The target is ClpS from Bacteroidota, an adaptor protein of the Clp protease system. Its site combines two helical stretches with the edge of a C-terminal strand.

Target sequence: MTHYFSNILRDQESPKINPKELEQIDVLEEKEHQIILYNDDVNTFEHVIDCLVKICEHNYLQAEQCAYIVHHSGKCSVKTGSLDELVPKCNALLEEGLSAEVV

Starting binder, an 81-residue miniprotein: NKKKKKKKKKLKKLLRIISFTIKFFKSQIKKGKKKKRIAIPSLLELILLVAKKMAKENPDNEELQEKLPMFEFFVKIMKKN

Predicted complex (target, then binder):
Amino acid sequence: MTHYFSNILRDQESPKINPKELEQIDVLEEKEHQIILYNDDVNTFEHVIDCLVKICEHNYLQAEQCAYIVHHSGKCSVKTGSLDELVPKCNALLEEGLSAEVV
Amino acid sequence: NKKKKKKKKKLKKLLRIISFTIKFFKSQIKKGKKKKRIAIPSLLELILLVAKKMAKENPDNEELQEKLPMFEFFVKIMKKN
């Protein structure tokens, strides 16, 4: 058994962060992403709700619950999907003055 | 040709992502606002890596060749925060 060199290579955890595993847009797009909305001191409750309805396609009750969670817990996941869907929506939230990011 | 069509679709999606991200960064600089993030840094670095690979594979795509340096600049600025 001359797998000695193979075993040395497999002991490393670096492959998870290896750019090779993430080199293609197909891999990137196949991964489910989220928009996280963060609490801020500037925006009214009503403005947050309106943005979630019109940008994230929430119904009013869903948007109200997310706004409550953001206020109480500091952040809430407000949309999941592909990167090419989420980046434009996240940009729209940021343009409305909200604090959001794709993860 | 299905491979060609699939590659063209992937490039289009990448350019869309990069374009919105550049638009956001330009808006932040113009308004003098705090450096908010459109995406977490590790995700932006992944997008940049894929963009560099696609730029190498598509040297004649003028939009990608133009936008890549701008996108890379903004990703680096965002990491400083």
């Amino acid at each position: 058994m001359t797998h000695y060199f193979s075993n040395i290579l497999r002991d490393q955890e670096s492959p998870k962060i290896n750019p090779k595993e993430l080199e293609q847009i197909d891999v990137l797009e196949e991964k489910e992403h989220q928009i996280i909305l963060y609490n801020d001191d500037v925006n009214t409750f009503e403005h947050v709700i309106d943005c979630l309805v019109k940008i994230c396609e929430h119904n009013y009750l869903q948007a109200e619950q997310c706004a409550y969670i953001v206020h109480h817990s500091g952040k809430c996941s407000v949309k999941t999907g592909s990167l090419d869907e989420l980046v434009p929506k996240c940009n729209a939230l940021l343009e409305e003055g909200l604090s959001a990011e794709v993860v | 040709n299905k491979k060609k069509k699939k590659k063209k679709k992937k490039l289009k999606k990448l350019l869309r992502i990069i374009s919105f991200t550049i638009k956001f960064f330009k808006s932040q600089i113009k308004k003098g606002k705090k450096k908010k993030r459109i995406a977490i840094p590790s995700l932006l670095e992944l997008i940049l890596l894929v963009a560099k690979k696609m730029a190498k594979e598509n040297p004649d795509n003028e939009e990608l060749q133009e936008k890549l340096p701008m996108f890379e600049f903004f990703v680096k600025i965002m990491k400083k925060n």

The binder's first helix lays I17, F20 and F24 along the target helix spanning L83 to L94. In the following loop, binder I38 and I40 form backbone hydrogen bonds with target V102. The binder's second helix reaches I25 and L28 on the target's other, acidic helical stretch. All structures and binding effects described here are computed, and none has been measured. Swaps always refer to the binder, and each design is compared with its parent, the best design up to that point.

The first design combines K36E, L43N and L49I, and predicted binding is much weaker. The variant cannot be placed reliably on the target. In the parent, binder L43 sits among target L28, L83, V102 and V103, while binder K36 hydrogen bonds to the target backbone at G97 and L98. A polar asparagine plausibly suits that greasy patch poorly, and a glutamate side chain cannot donate to backbone carbonyls, but neither effect is isolated. Binder L49 has no consistent contact. The starting design remains the parent.

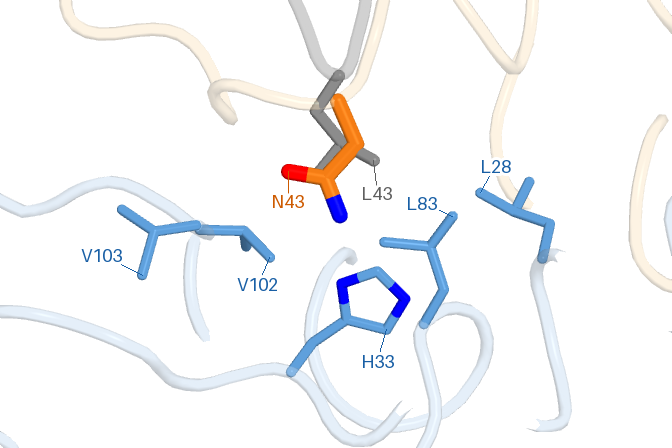
L43N laid onto the parent's pose near target L28, L83, V102 and V103, with the old side chain gray, the new one orange and target residues blue. Throughout, dashed lines are the polar contacts of just the one model drawn; the text counts only contacts that most of the models share.

R16N, A39S and I40L together are strongly disfavored by the calculation, again leaving no dependable bound structure. In the parent, binder R16 only grazes target D84 and P88, whereas loop residue A39 rests against target V102 and its neighbor I40 against target E101 and V103. Altering both loop side chains may disturb the backbone pairing, though the cause is unresolved. None of the swaps is kept.

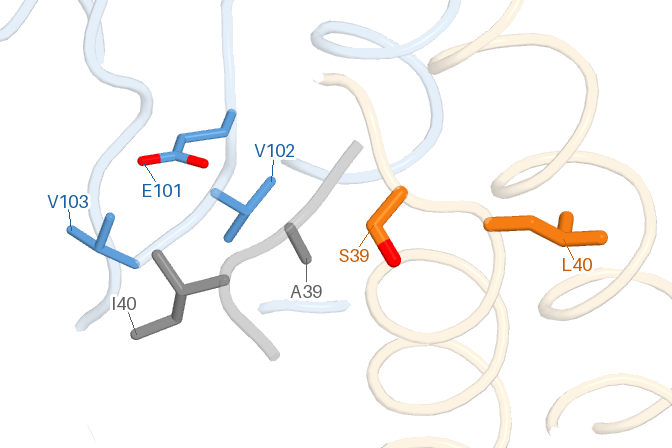
I40L and A39S laid onto the parent's pose, beside target E101, V102 and V103.

With A39L, I40S and L46E, the predicted effect is positive. Binder L39 offers target V102 a larger nonpolar side chain. Binder S40 gives up contact with target E101 but still meets V103 and keeps the backbone bond to V102, which suggests that the pairing needs no bulk here. In the second helix, binder E46 lies against target L28 as leucine did. Binder F20 also gains target V87, while binder I17 loses target D84. No swap can be credited alone, and all three pass into the new parent.

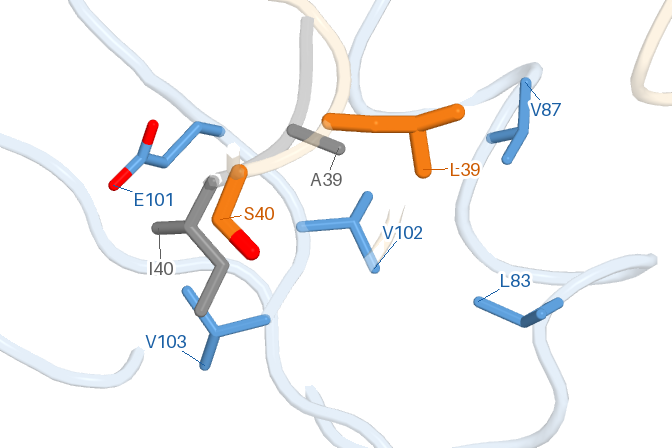
I40S and A39L near target L83, V87, E101, V102 and V103, with the old binder laid onto the new pose.

L39F leaves predicted binding about the same. The ring keeps this loop position against target V102 and extends to V87, while binder L43 loses target L83. The gain and loss may offset each other, and the parent retains leucine.

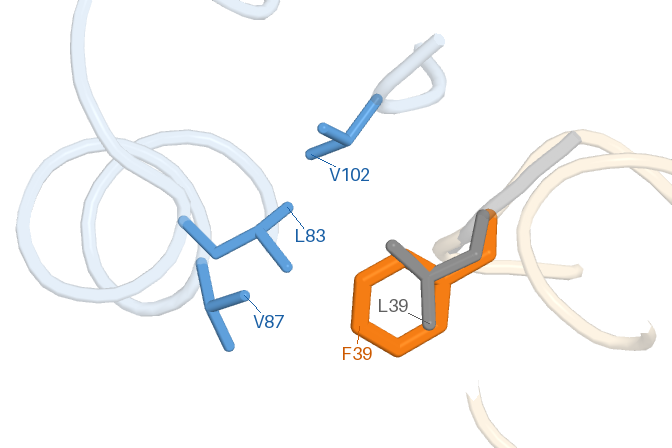
L39F with target L83, V87 and V102.

For E72L, the calculation shows essentially no change. The position lies in the binder's third helix, where neither the charged nor the nonpolar side chain engages the target consistently. The swap is not carried forward.

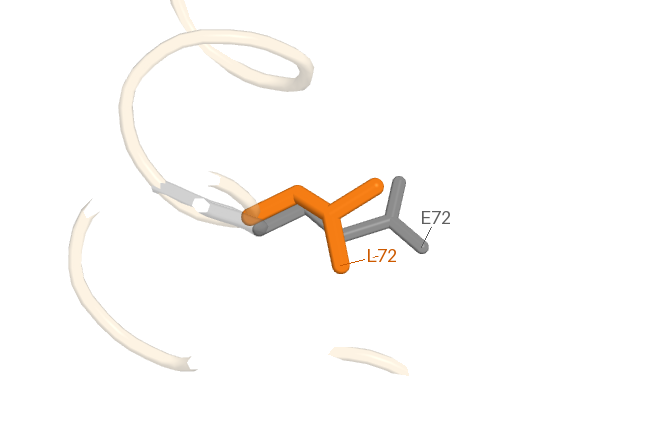
E72L, with the old binder laid onto the new pose and no target residue near enough to draw.

The design carrying R37Y, I38T and E46L has a negative predicted effect. Binder R37 loses its salt bridge to target E101, and tyrosine only brushes the surface. Binder T38 keeps the backbone bond to target V102 and adds a hydrogen bond to N91, but trades contact with L94 for V87. Binder L46 reaches target Q24 as well as L28, and binder K31 gains a salt bridge to target E95. These additions apparently fail to repay the loop's lost charge pair and nonpolar bulk, so the parent stands.

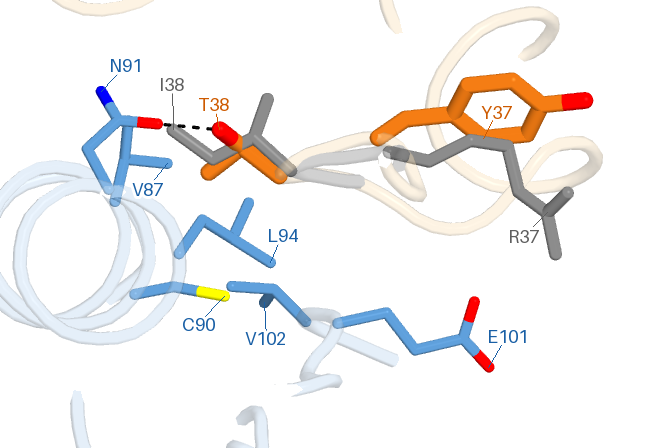
I38T and R37Y with target V87, C90, N91, L94, E101 and V102.

F24Y, K36Q and R37M give weaker predicted binding. Binder Y24 leans on target L94 just as phenylalanine did, and binder Q36 preserves the hydrogen bond to the target's L98 backbone while also touching L94. The clearest loss is at binder position 37, where neutral methionine cannot pair with target E101. That is the likeliest cause, although it is not tested alone. The swaps are dropped.

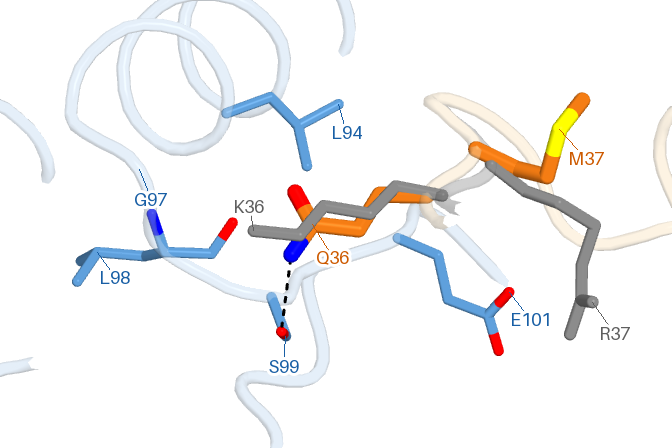
K36Q and R37M with target L94, G97, L98, S99 and E101.

E46F is strongly favored by the calculation. Where glutamate met only target L28, the ring spans Q24, V27 and L28, a turn of helix that a broad nonpolar face can plausibly cover well. Nearby, binder K10, I47 and V50 gain contact with target I25, L28 and Q24 respectively, although binder K13 leaves target D84. The benefit may therefore come partly from a closer fit along this whole target helix. This design becomes the parent.

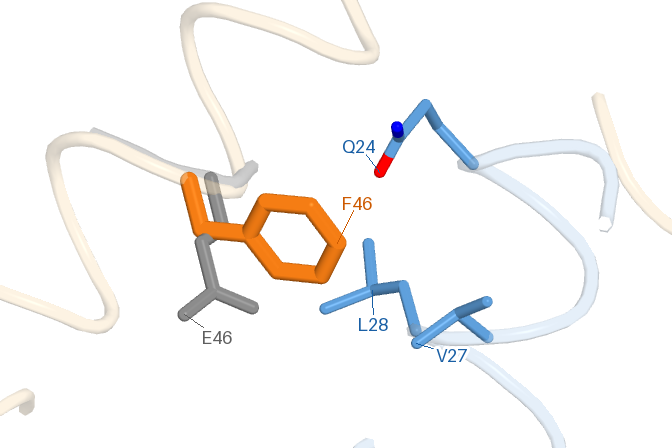
E46F with target Q24, V27 and L28.

Combining K13R, F20N and I38V has a large negative predicted effect, and no reliable binding arrangement emerges. In the parent, binder K13 pairs with target E29, binder F20 covers target V87, P88 and N91, and binder I38 nestles against target C90, N91 and L94. Two swaps thus remove nonpolar surface from the same target helix, though this design cannot apportion the damage. The parent is unchanged.

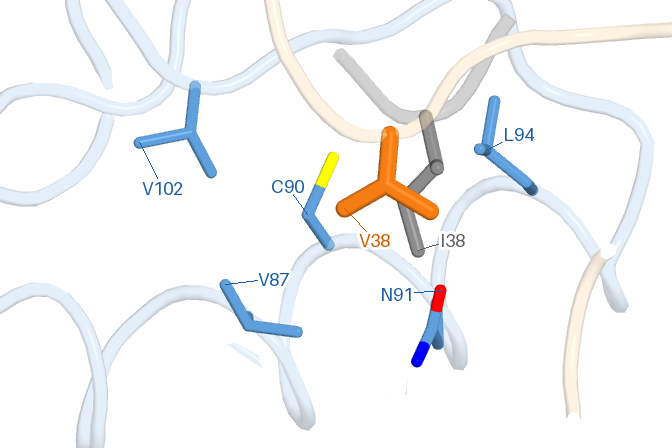
I38V with target V87, C90, N91, L94 and V102.

I38V on its own makes predicted binding much weaker, and the binder again lacks a well-defined placement. Removing a single methylene is therefore enough for a large predicted loss. Binder I38 meets the target helix through its side chain and target V102 through its backbone, so its full length may help seat the loop between helix and strand. Isoleucine stays.

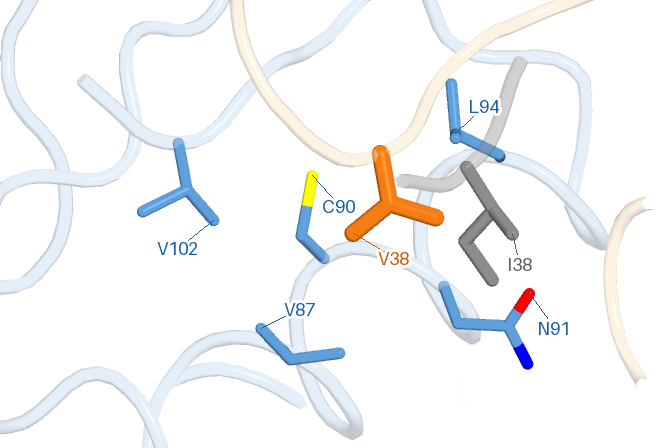
The lone I38V swap beside target V87, C90, N91, L94 and V102.

The calculation favors K6E, K13R and M54Q together. In the first helix, binder R13 maintains the salt bridge to target E29 and also touches D84, perhaps because arginine reaches farther across this acidic surface. Binder Q54 contacts target I25 as methionine did, and binder position 6 has no lasting contact before or after. Binder E57 comes close to target E23, a potentially repulsive pairing. Arginine is a plausible contributor, but the gain belongs to the set, which forms the new parent.

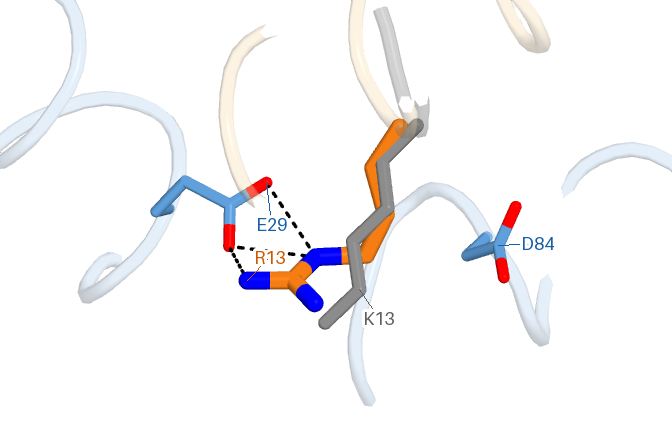
K13R with target E29 and D84.

K4E, A51G and F71L have a roughly neutral predicted effect. They fall in the binder's first, second and third helices respectively, and none of these positions holds a persistent target contact with either side chain. The parent is retained.

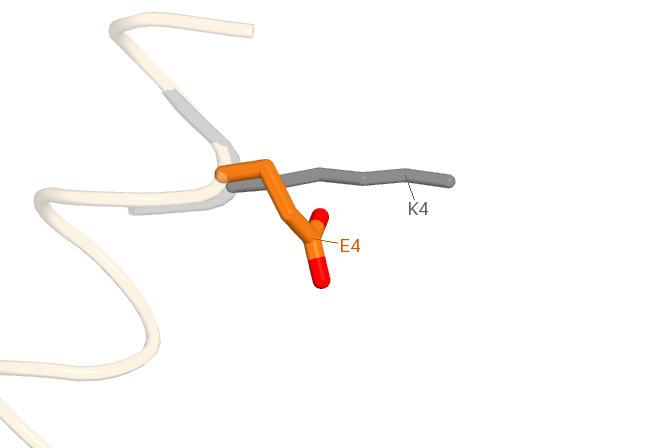
K4E, with the old binder laid onto the new pose and no target residue within drawing range.

With F20N, I38V and I47L, predicted binding is far weaker. Binder N20 only skims target V87, P88 and N91, which the ring had covered. Binder L47 loses target L83 and scarcely reaches L28, suggesting that branching matters even at equal size. Binder V38 retains the parent's contacts here, yet this swap was damaging alone, so the cost of the other two is uncertain. All three are discarded.

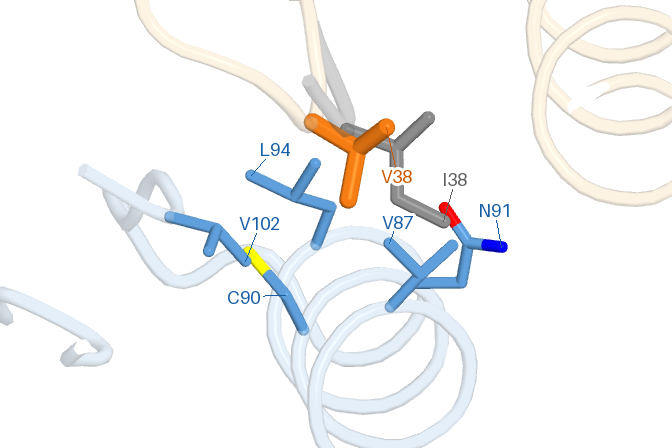
I38V among target V87, C90, N91, L94 and V102.

F46E produces little change in predicted binding. Glutamate gives up target Q24 and V27, keeps L28, and forms a salt bridge with target K31. Elsewhere, binder K36 gains a hydrogen bond to the target's L98 backbone, and binder L49 loses target Q24. The earlier E46 parent lacked this salt bridge, which may explain why reversing a strongly favored swap now costs so little. The ring's advantage appears to depend on the surrounding sequence. The parent keeps F46.

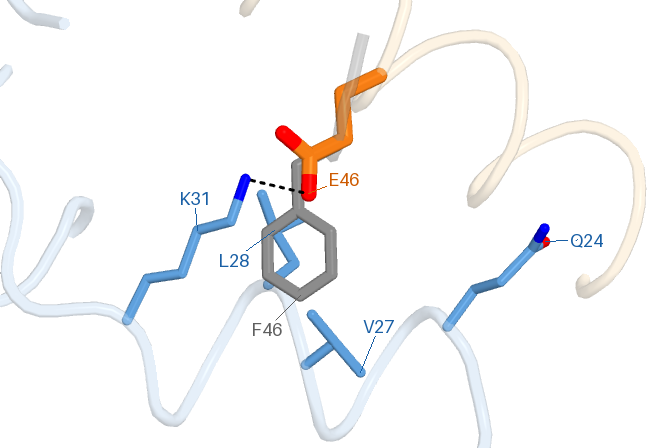
F46E with target Q24, V27, L28 and K31.

R37W, I38V and L49A are heavily disfavored by the calculation. Binder W37 forfeits the salt bridge to target E101 and, despite its size, makes only glancing contact. Binder V38 keeps its backbone bond but no longer reaches target L94, and binder A49 largely withdraws from target Q24. The valine could account for much of the decline, with the lost charge pair possibly adding to it. The parent stays as it is.

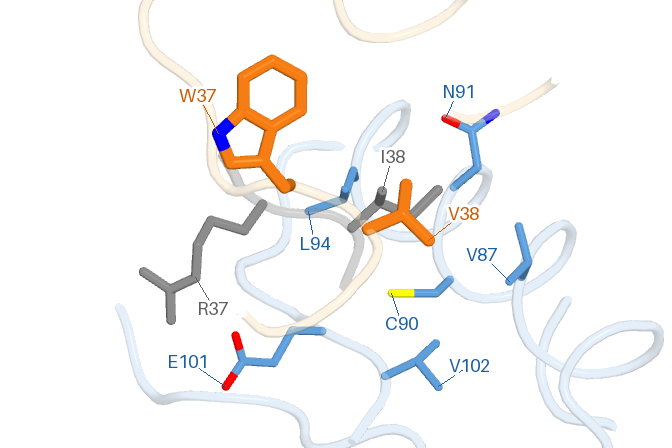
I38V and R37W with target V87, C90, N91, L94, E101 and V102.

For K10L, K36R and E45D, the predicted effect is strongly negative. Binder L10 touches target I25 and L28 but cannot reproduce lysine's salt bridge to D26. Binder R13 switches its salt bridge from target E29 to D84, and binder F46 and I47 both lose target L28. In the loop, binder R36 meets target L94 and hydrogen bonds to the L98 backbone in place of S99, while binder position 45 remains without a regular partner. One reading is that the lysine holds the acidic target helix in register, though the other swaps may contribute. None is adopted.

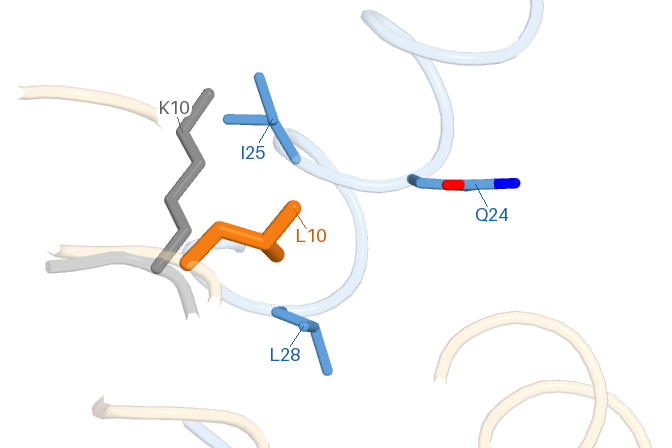
K10L near target Q24, I25 and L28, with the old binder laid onto the new pose.

The best design overall carries K6E, K13R, A39L, I40S, L46F and M54Q relative to the start, and its predicted binding is much stronger, with a confidently modelled interface.

Final sequence: NKKKKEKKKKLKRLLRIISFTIKFFKSQIKKGKKKKRILSPSLLEFILLVAKKQAKENPDNEELQEKLPMFEFFVKIMKKN

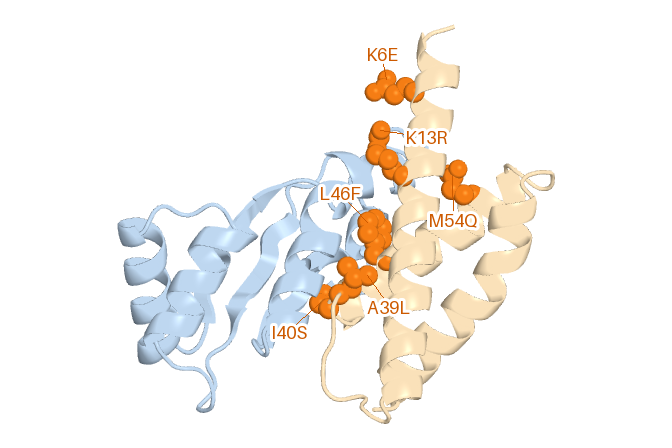
The whole final complex, with the target pale blue, the binder pale orange and side chains that differ from the start as orange spheres.

The predictions favor a binder whose loop pairs its backbone with target V102 and sets an isoleucine, at position 38, against target C90, N91 and L94. That isoleucine is the best-supported requirement, since valine alone is sharply disfavored. Beside it, the favored designs keep R37 for target E101; every design replacing it fares worse, though always alongside other swaps. Binder position 39 accepts leucine or phenylalanine, and position 40 can be as small as serine.

Along the helices, the predictions favor positive side chains at binder positions 10 and 13, facing target D26 and E29, and nonpolar ones at F20, L43 and I47, although this evidence comes from combined swaps. Phenylalanine at binder position 46 suits target Q24, V27 and L28, with glutamate comparable in the design where it reaches target K31. Swaps confined to positions away from the interface bring no predicted gain. The changes to avoid, by these calculations, are shortening binder I38, removing the charge of binder K10 or R37, and putting small polar side chains in place of binder F20 or L43.